Nanobody variants against a Planctomycetota response regulator receiver domain protein

The target, a response regulator receiver domain protein: MTKTLLDCGNCGPDFNSIRQMVKTNFGASVIQSHGTEDTLQILREKKIDLVTVNRKLDRDYTDGMEVIRAIKADPEVGSVPVMLVTNYEEHQEAAIKEGCVRGFGKLSVSDDSTRQLLEPFLANNQGQTDRQRKTQSNPQS

The starting nanobody, numbered sequentially along its chain: QVQLQESGGGLVQAGGSLRLSCAASGNKSGLNYMGWYRQAPGKEREFVAAISSGGSTNYADSVKGRFTISRDNAKNTVYLQMNSLKPEDTAVYYCASLSTLYWGQGTQVTVSS

Here is the predicted structure of the unmutated complex.
């Protein structure tokens, strides 16, 4: 089963870098949002496995922590895993205090350490591949 | 800030089972997403299984169908039930907080042929 990332507040090039990385590493789909309201709406309407939030939102340059606080305050969607996208450790520590998992920065998008951070949330559901209709109907075992 | 103590490792013959436990304490936000990683000799650490405080689980391809992660939120304890063990499962198993990526000292699991 394909996992879905909701990426909030990144500009086009950064969104595309994240989308390509998660598609390459996990086969995961990515949906984009830009602020608090559209993020919450998507979370209520779709199955989202991970949210990434840029520290400085692409459209209005406000603090992505406001989006994070809104997600975590909502009893319906607040359990979703959320990562802050920032290169600064101080920002990651603040996000963790607000209930996030440790995120990554744009300088490290292609790093193996970033892949490892994402794996618990975005690793492809082996069920589709393992259950690929090969319930031992043909292969030797 | 987060304290993790693994137990339950040991030596087991192939095909056997083990149950690992991880007692966790500390900041509540550091306990929201817990999991297990493992590291075999000469290999990089790899993800094994994760569980959210709400009970959602995810597994690495190599263990799916054989391992089951669970948690008891009242005891702040995470479990890894490992069935149908193979020699390839031999590794040090680490309990981890996925929020902070801290892990404990690890517990050795050795699967003999």
């Amino acid at each position: 089963m394909t996992k879905t990332l909701l990426d909030c507040g990144n500009c086009g090039p950064d969104f595309n870098s994240i989308r390509q990385m998660v598609k390459t590493n996990f086969g995961a789909s990515v949906i984009q949002s830009h602020g608090t309201e559209d993020t919450l709406q998507i979370l209520r309407e779709k199955k989202i496995d991970l949210v990434t939030v840029n520290r400085k939102l692409d459209r209005d340059y406000t603090d992505g922590m406001e989006v994070i606080r809104a997600i975590k305050a909502d009893p319906e969607v607040g359990s979703v895993p959320v990562m802050l996208v920032t290169n600064y450790e101080e920002h990651q520590e603040a996000a963790i205090k607000e209930g996030c998992v440790r995120g990554f920065g744009k300088l490290s998008v292609s790093d193996d350490s970033t892949r490892q951070l994402l794996e618990p949330f975005l690793a492809n559901n082996q069920g589709q591949t393992d259950r690929q209709r090969k319930t031992q109907s043909n292969p030797q075992s | 800030q987060v304290q993790l103590q693994e137990s339950g490792g040991g030596l087991v013959q192939a095909g056997g089972s083990l149950r690992l436990s991880c007692a966790a304490s500390g900041n509540k936000s550091g306990l929201n997403y817990m999991g297990w990683y493992r590291q075999a000799p000469g290999k990089e650490r790899e993800f094994v299984a994760a569980i959210s405080s709400g009970g959602s689980t995810n597994y690495a391809d190599s263990v799916k169908g054989r391992f089951t992660i669970s948690r008891d939120n009242a005891k702040n304890t995470v479990y890894l039930q490992m069935n149908s063990l193979k020699p390839e499962d031999t590794a040090v198993y680490y309990c981890a907080s996925l929020s902070t990526l801290y892990w404990g000292q690890g517990t050795q699991v050795t699967v003999s042929s």

All structures and binding effects here were computed, and only experiments could confirm them.

1. The first variant combined two binder swaps, Tyr33Leu in CDR1 and Ser99Asp in CDR3. The starting design had no reliable placement on the target, so the old contacts were unknown. According to the prediction, the variant bound worse than the start. It could not be placed either, leaving the loss unexplained.

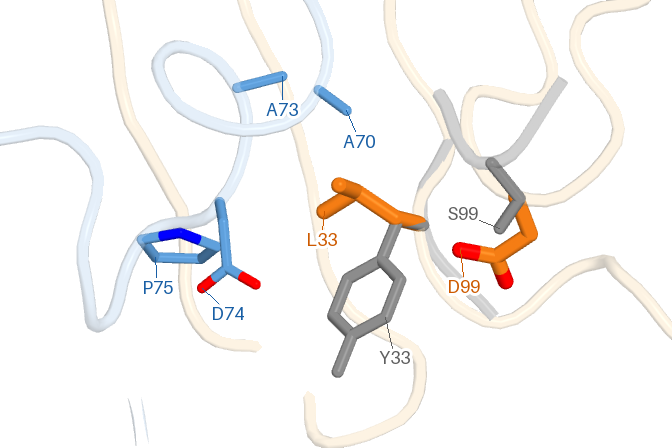
Tyr33Leu and Ser99Asp, with the old binder laid onto the new pose, old side chains gray, new ones orange, and target Ala70, Ala73, Asp74 and Pro75 blue. Each close-up shows one of several predicted models, with close polar atoms joined by dashes; the text goes by what most predictions agree on, which may be fewer bonds.

2. Next came Tyr33Arg with Thr100Ser in CDR3, again replacing residues with unknown partners. With these swaps, the modelled binder appeared to bind less tightly. Its position stayed uncertain, and the start remained the working design.

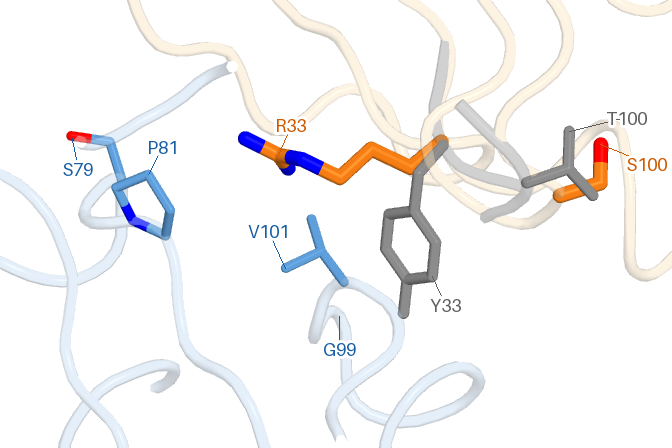
Tyr33Arg and Thr100Ser with target Ser79, Pro81, Gly99 and Val101, the old binder overlaid on the new pose.

3. Leu98Trp and Thr100Gln enlarged two CDR3 residues that had no established contacts. Relative to the working design, they weakened the predicted association. No trustworthy structure emerged to show why.

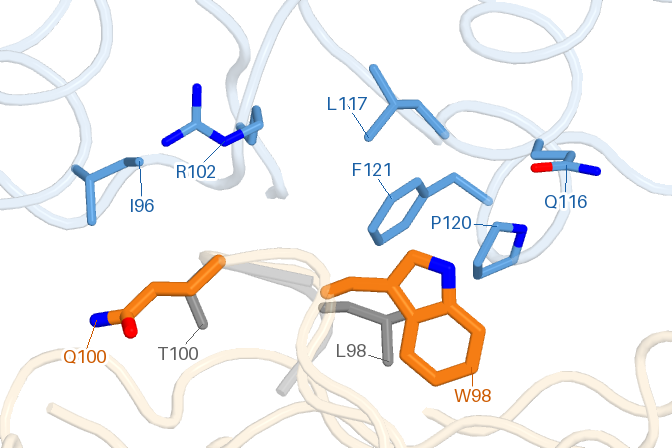
Leu98Trp and Thr100Gln with target Ile96, Arg102, Pro120 and Phe121.

4. Ser29Ile in CDR1 and Ser52Ala in CDR2 removed two hydroxyls whose surroundings were unknown. In simulations of the complex, this variant was predicted to bind more favorably, and it became the working design. Ile29 grazed target Ile96, Lys97 and Gly99, while Ala52 found no lasting partner. Added hydrophobic surface in CDR1 may have helped, but neither swap was tested alone.

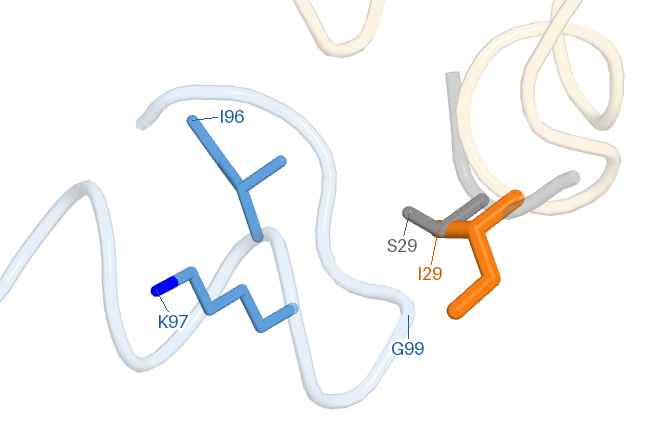
Ser29Ile with target Ile96, Lys97 and Gly99.

5. Gly30Leu replaced a CDR1 glycine that had no consistent target contact. Against the working design, the variant won on predicted affinity by a wide margin and was carried forward. Leu30 only brushed target Ile96, too little to explain the gain. Replacing flexible glycine may also have steadied the loop.

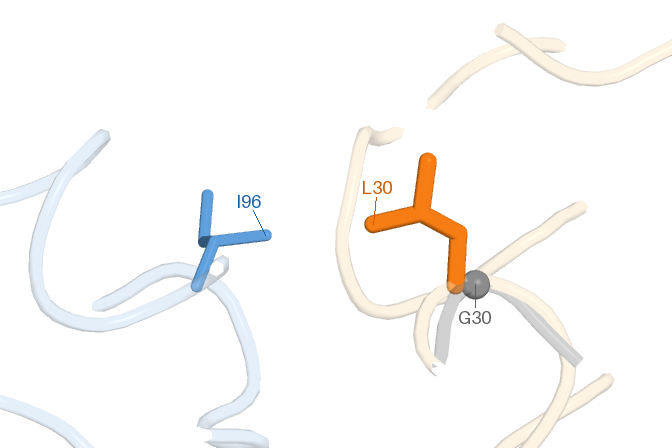
Gly30Leu with target Ile96.

6. Asn58Phe changed a CDR2 residue that hydrogen-bonded to target Lys3 and the Pro120 backbone, and rested against that proline. The prediction had this variant binding far worse than the working design. Phe58 lay against target Phe121, and binder Tyr33 lost its hydrogen bond to target Lys72. Ring packing probably could not replace the amide's polar bonds.

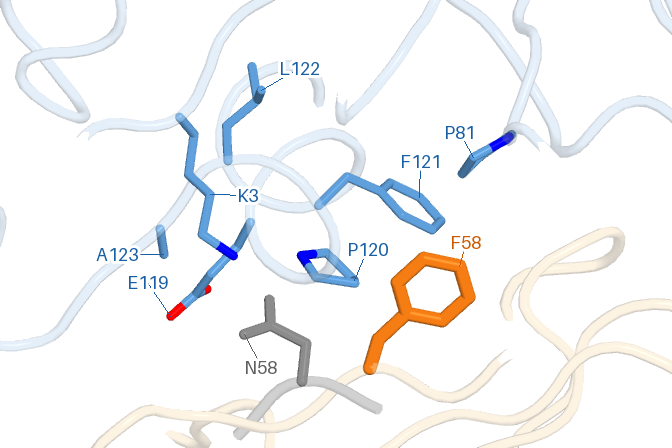
Asn58Phe with target Lys3, Pro120 and Phe121.

7. Tyr33Asn was then paired with Asn58Phe. Tyr33 had hydrogen-bonded to target Lys72 and the Ser79 and Val80 backbones while covering Pro81 and Val101; Asn58 had held target Lys3 and Pro120. With both swaps, the binder was predicted to bind far less tightly. Asn33 reached only target Val101, and Phe58 met target Pro81, Pro120 and Phe121. Binder Asp61 and Leu98 gained hydrogen bonds to the target backbone, apparently too little to repay those lost.

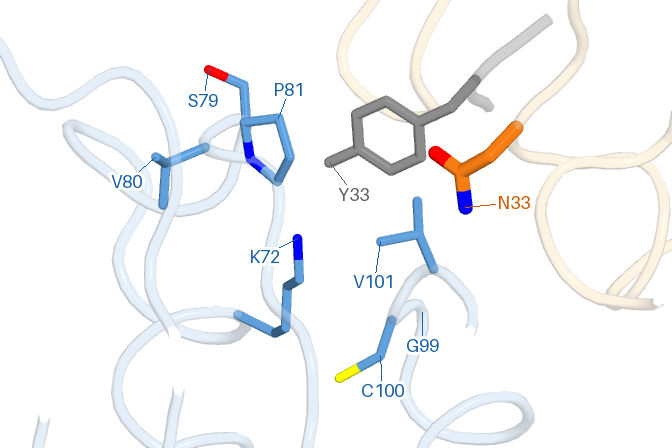
Tyr33Asn with target Lys72, Ser79, Val80, Pro81 and Val101.

8. Tyr33Met replaced that same well-connected tyrosine, while Tyr59Phe changed a CDR2 residue skimming target Ala123. Together they greatly weakened the computed association. Met33 pressed against target Val101 and Phe121 without hydrogen bonds, and Phe59 made no stable contact. Binder Leu98 and Ser99 also lost contacts. Hydrophobic bulk alone seemed insufficient at position 33, although the second swap may have contributed.

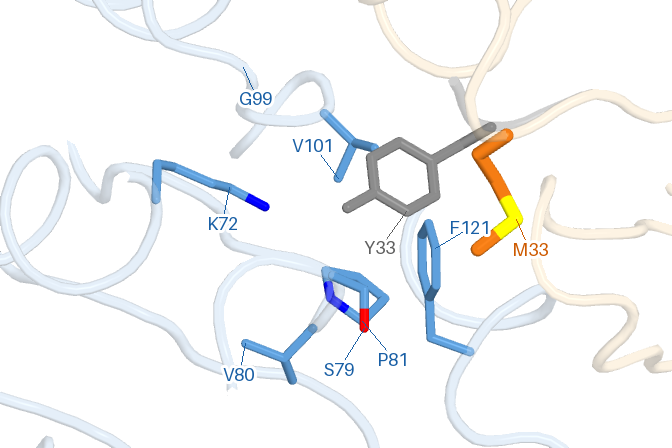
Tyr33Met with target Lys72, Ser79, Val101 and Phe121.

9. Leu101Met altered a CDR3 leucine lying against target Arg102 and Leu117. In the modelled complex, the variant bound about as favorably as the working design, which was retained. Met101 kept only the Leu117 contact, while binder Asp61 reached target Asn125. Similar size and hydrophobicity probably made the swap tolerable.

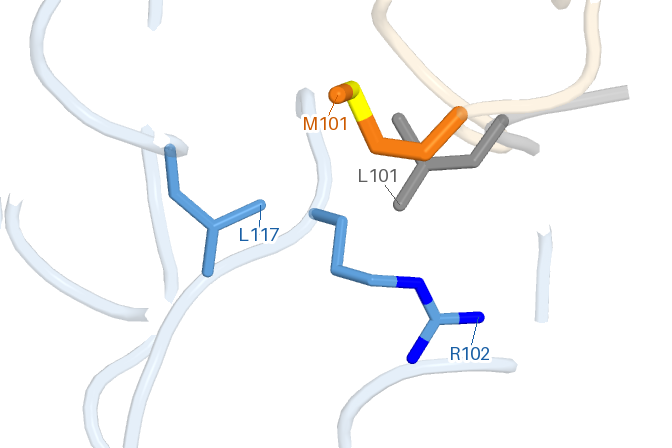
Leu101Met with target Arg102 and Leu117.

10. Ala50Asp in CDR2 came with Thr100Pro. The alanine had sat against target Pro120, and the threonine had lightly touched target Arg102. Against the working design, this variant lost heavily on predicted affinity. It had no dependable placement. A charge beside the target's proline or a constrained CDR3 backbone could have been responsible.

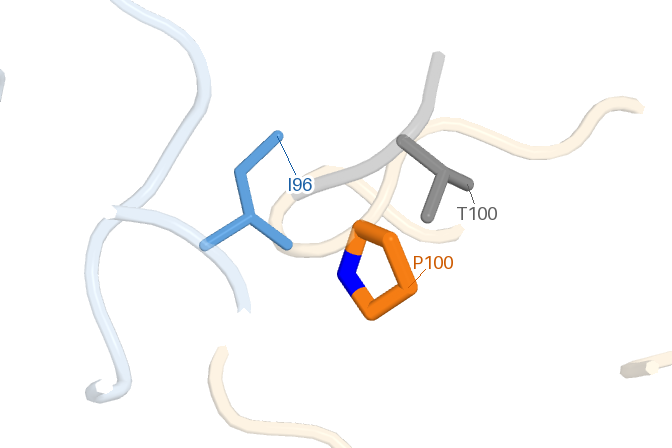
Thr100Pro with target Ile96, the variant laid onto the earlier design's pose.

11. Ser99Leu and Thr100Gln replaced a serine hydrogen-bonded to the target's Cys100 backbone and the threonine near target Arg102. According to the prediction, binding was far worse. The new contacts could not be assigned, but larger side chains may have crowded this stretch of CDR3.

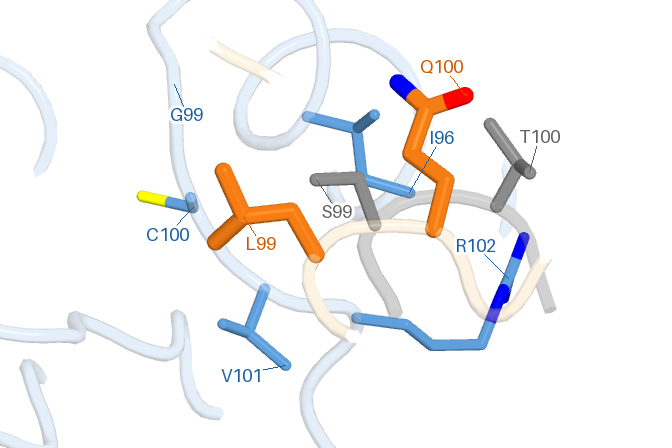
Ser99Leu and Thr100Gln with target Ile96, Cys100 and Arg102.

12. Leu98Tyr accompanied Leu101Met. Leu98 had nestled against target Pro120 and Phe121, and Leu101 against target Arg102 and Leu117. With these swaps, the modelled binder appeared to hold much less tightly. Tyr98 gained a backbone hydrogen bond with target Arg102 but lost Phe121, while Met101 kept both partners. Since Leu101Met alone had been neutral, the larger, more polar tyrosine was the likelier cause.

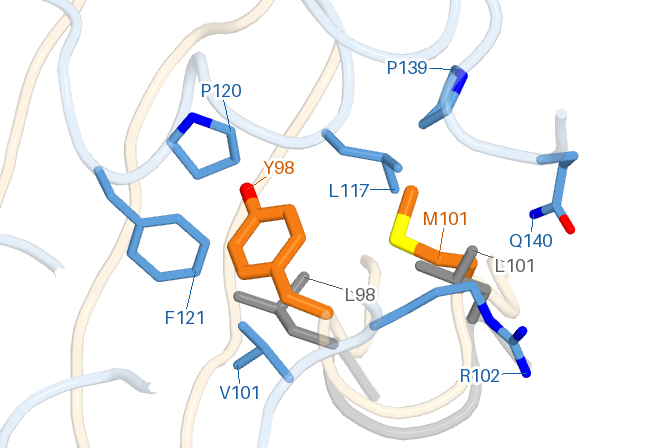
Leu98Tyr and Leu101Met with target Arg102, Leu117, Pro120 and Phe121.

13. Ile29Tyr exchanged the isoleucine resting on target Gly99 for an aromatic residue. Relative to the working design, it sharply weakened the predicted association. Tyr29 only grazed target Ile96 and Lys97, and binder Tyr33 and Ser99 lost their hydrogen bonds to the target's Val80 and Cys100 backbones. The ring may have nudged both loops out of position.

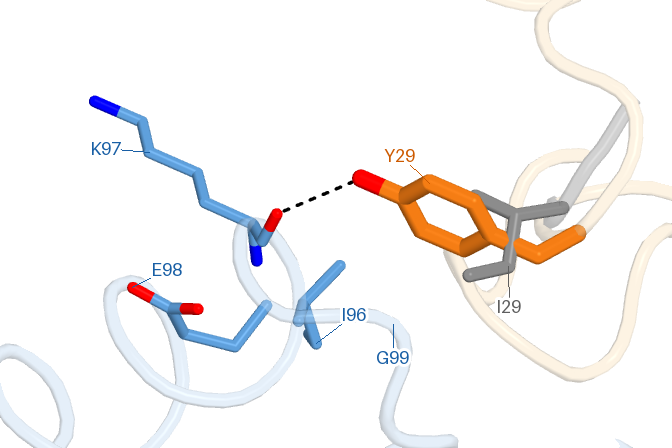
Ile29Tyr with target Ile96, Lys97 and Gly99, the old binder overlaid on the new pose.

14. Ile29Tyr returned with Ser99Val, changing the residues that touched target Gly99 and Cys100. In simulations, this variant was predicted to bind less favorably than the working design. Tyr29 leaned on target Lys97, while Val99 packed against target Ile96 and Val101 and formed a backbone-to-backbone hydrogen bond with Arg102. The loss was smaller than with Ile29Tyr alone, suggesting that a compact, branched residue suited position 99.

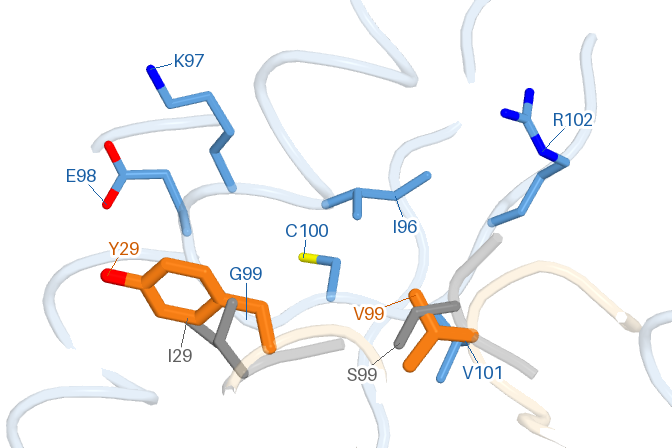
Ser99Val and Ile29Tyr with target Ile96, Lys97, Val101 and Arg102.

15. Ser99Asp, now alone, replaced the serine bonded to the target's Cys100 backbone. Against the working design, it lost by a wide margin on computed affinity. No reliable complex emerged. A carboxylate is costly to bury and cannot donate a hydrogen bond, either of which might explain the result.

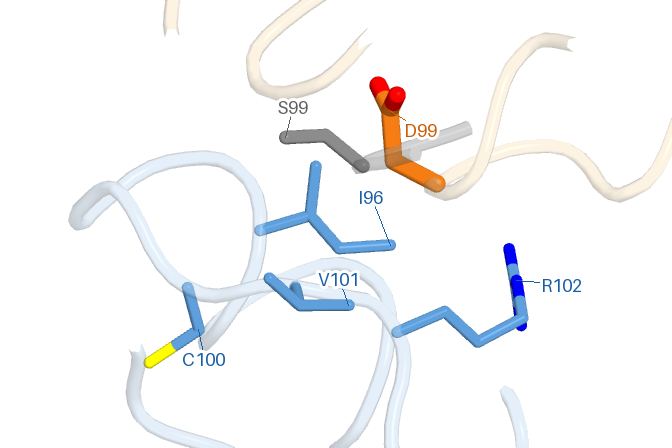
Ser99Asp with target Ile96, Cys100, Val101 and Arg102.

16. Tyr59Trp and Ser99Thr changed the tyrosine skimming target Ala123 and the serine bonded to target Cys100. According to the prediction, this variant bound better, and it became the working design. Trp59 lay against target Asn125. Thr99 traded the Cys100 bond for packing against target Ile96 and a backbone-to-backbone hydrogen bond with Arg102. Binder Tyr33 and Phe47 gained contacts with target Phe121 and Ala123 respectively, although binder Leu101 left target Arg102. Broader packing probably helped, but the credit could not be divided between the swaps.

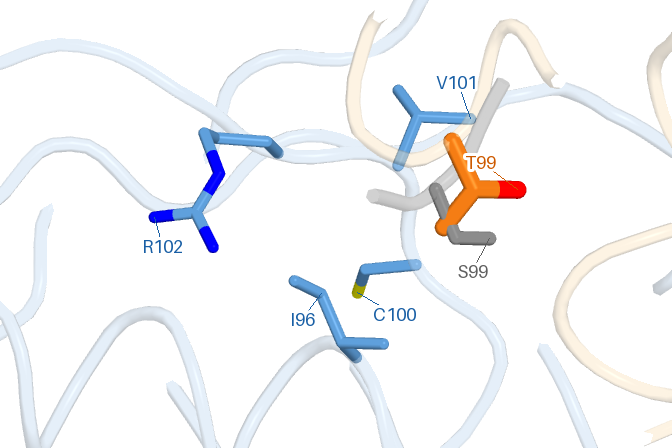
Ser99Thr with target Ile96, Cys100, Val101 and Arg102.

17. Asn58Arg replaced an asparagine now hydrogen-bonded to the target backbone at Pro120 and Ala123. With this swap, the binder was expected to bind far less tightly. Its placement became uncertain. Like phenylalanine, the long, charged arginine probably could not reproduce the short amide's bonding geometry.

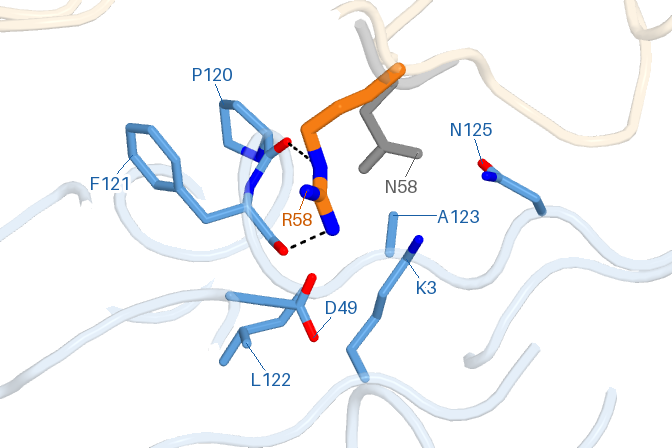
Asn58Arg with target Lys3, Pro120, Ala123 and Asn125.

The best design overall was variant 16, carrying Ser29Ile, Gly30Leu, Ser52Ala, Tyr59Trp and Ser99Thr. It was predicted to bind far better than the start, with a confidently modelled interface.

Its sequence: QVQLQESGGGLVQAGGSLRLSCAASGNKILLNYMGWYRQAPGKEREFVAAIASGGSTNWADSVKGRFTISRDNAKNTVYLQMNSLKPEDTAVYYCASLTTLYWGQGTQVTVSS

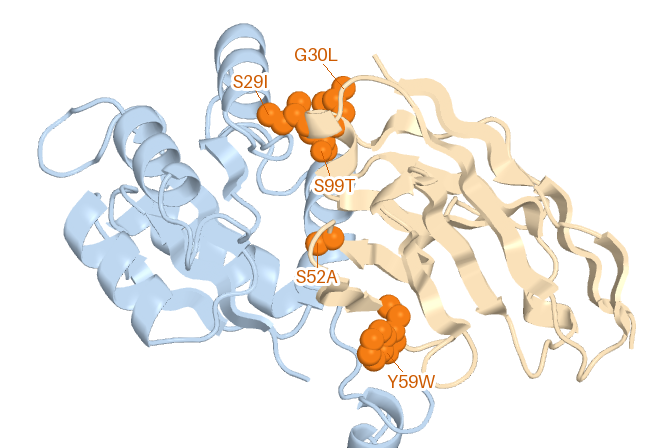
The whole final complex, with the target pale blue, the binder pale orange and side chains that differ from the start as orange spheres.

The predictions favored a binder that combined hydrophobic packing with hydrogen bonds to the target's backbone. In CDR1, that meant isoleucine at 29 against target Lys97 and Gly99, leucine at 30, and tyrosine at 33, bonding to target Ser79 while covering Pro81, Val101 and Phe121. In CDR2, they favored a short amide at 58 for the target's Pro120 and Ala123 backbone. In CDR3, they favored leucine at 98 against target Pro120 and Phe121, a small uncharged residue at 99, and leucine or methionine at 101 against target Leu117. Binder Trp59 and Thr99 were supported only as a pair. The binder's framework added contacts that were never varied, with Phe47 on target Glu119, Pro120 and Ala123, and Asp61 and Lys64 on target Asn125.

The predictions most clearly disfavored tyrosine at binder position 29, phenylalanine or arginine at 58, and aspartate at 99. Paired swaps also argued, less directly, against replacing Tyr33, putting aromatics at 98 or leucine at 99, adding a charge at 50, or changing Thr100.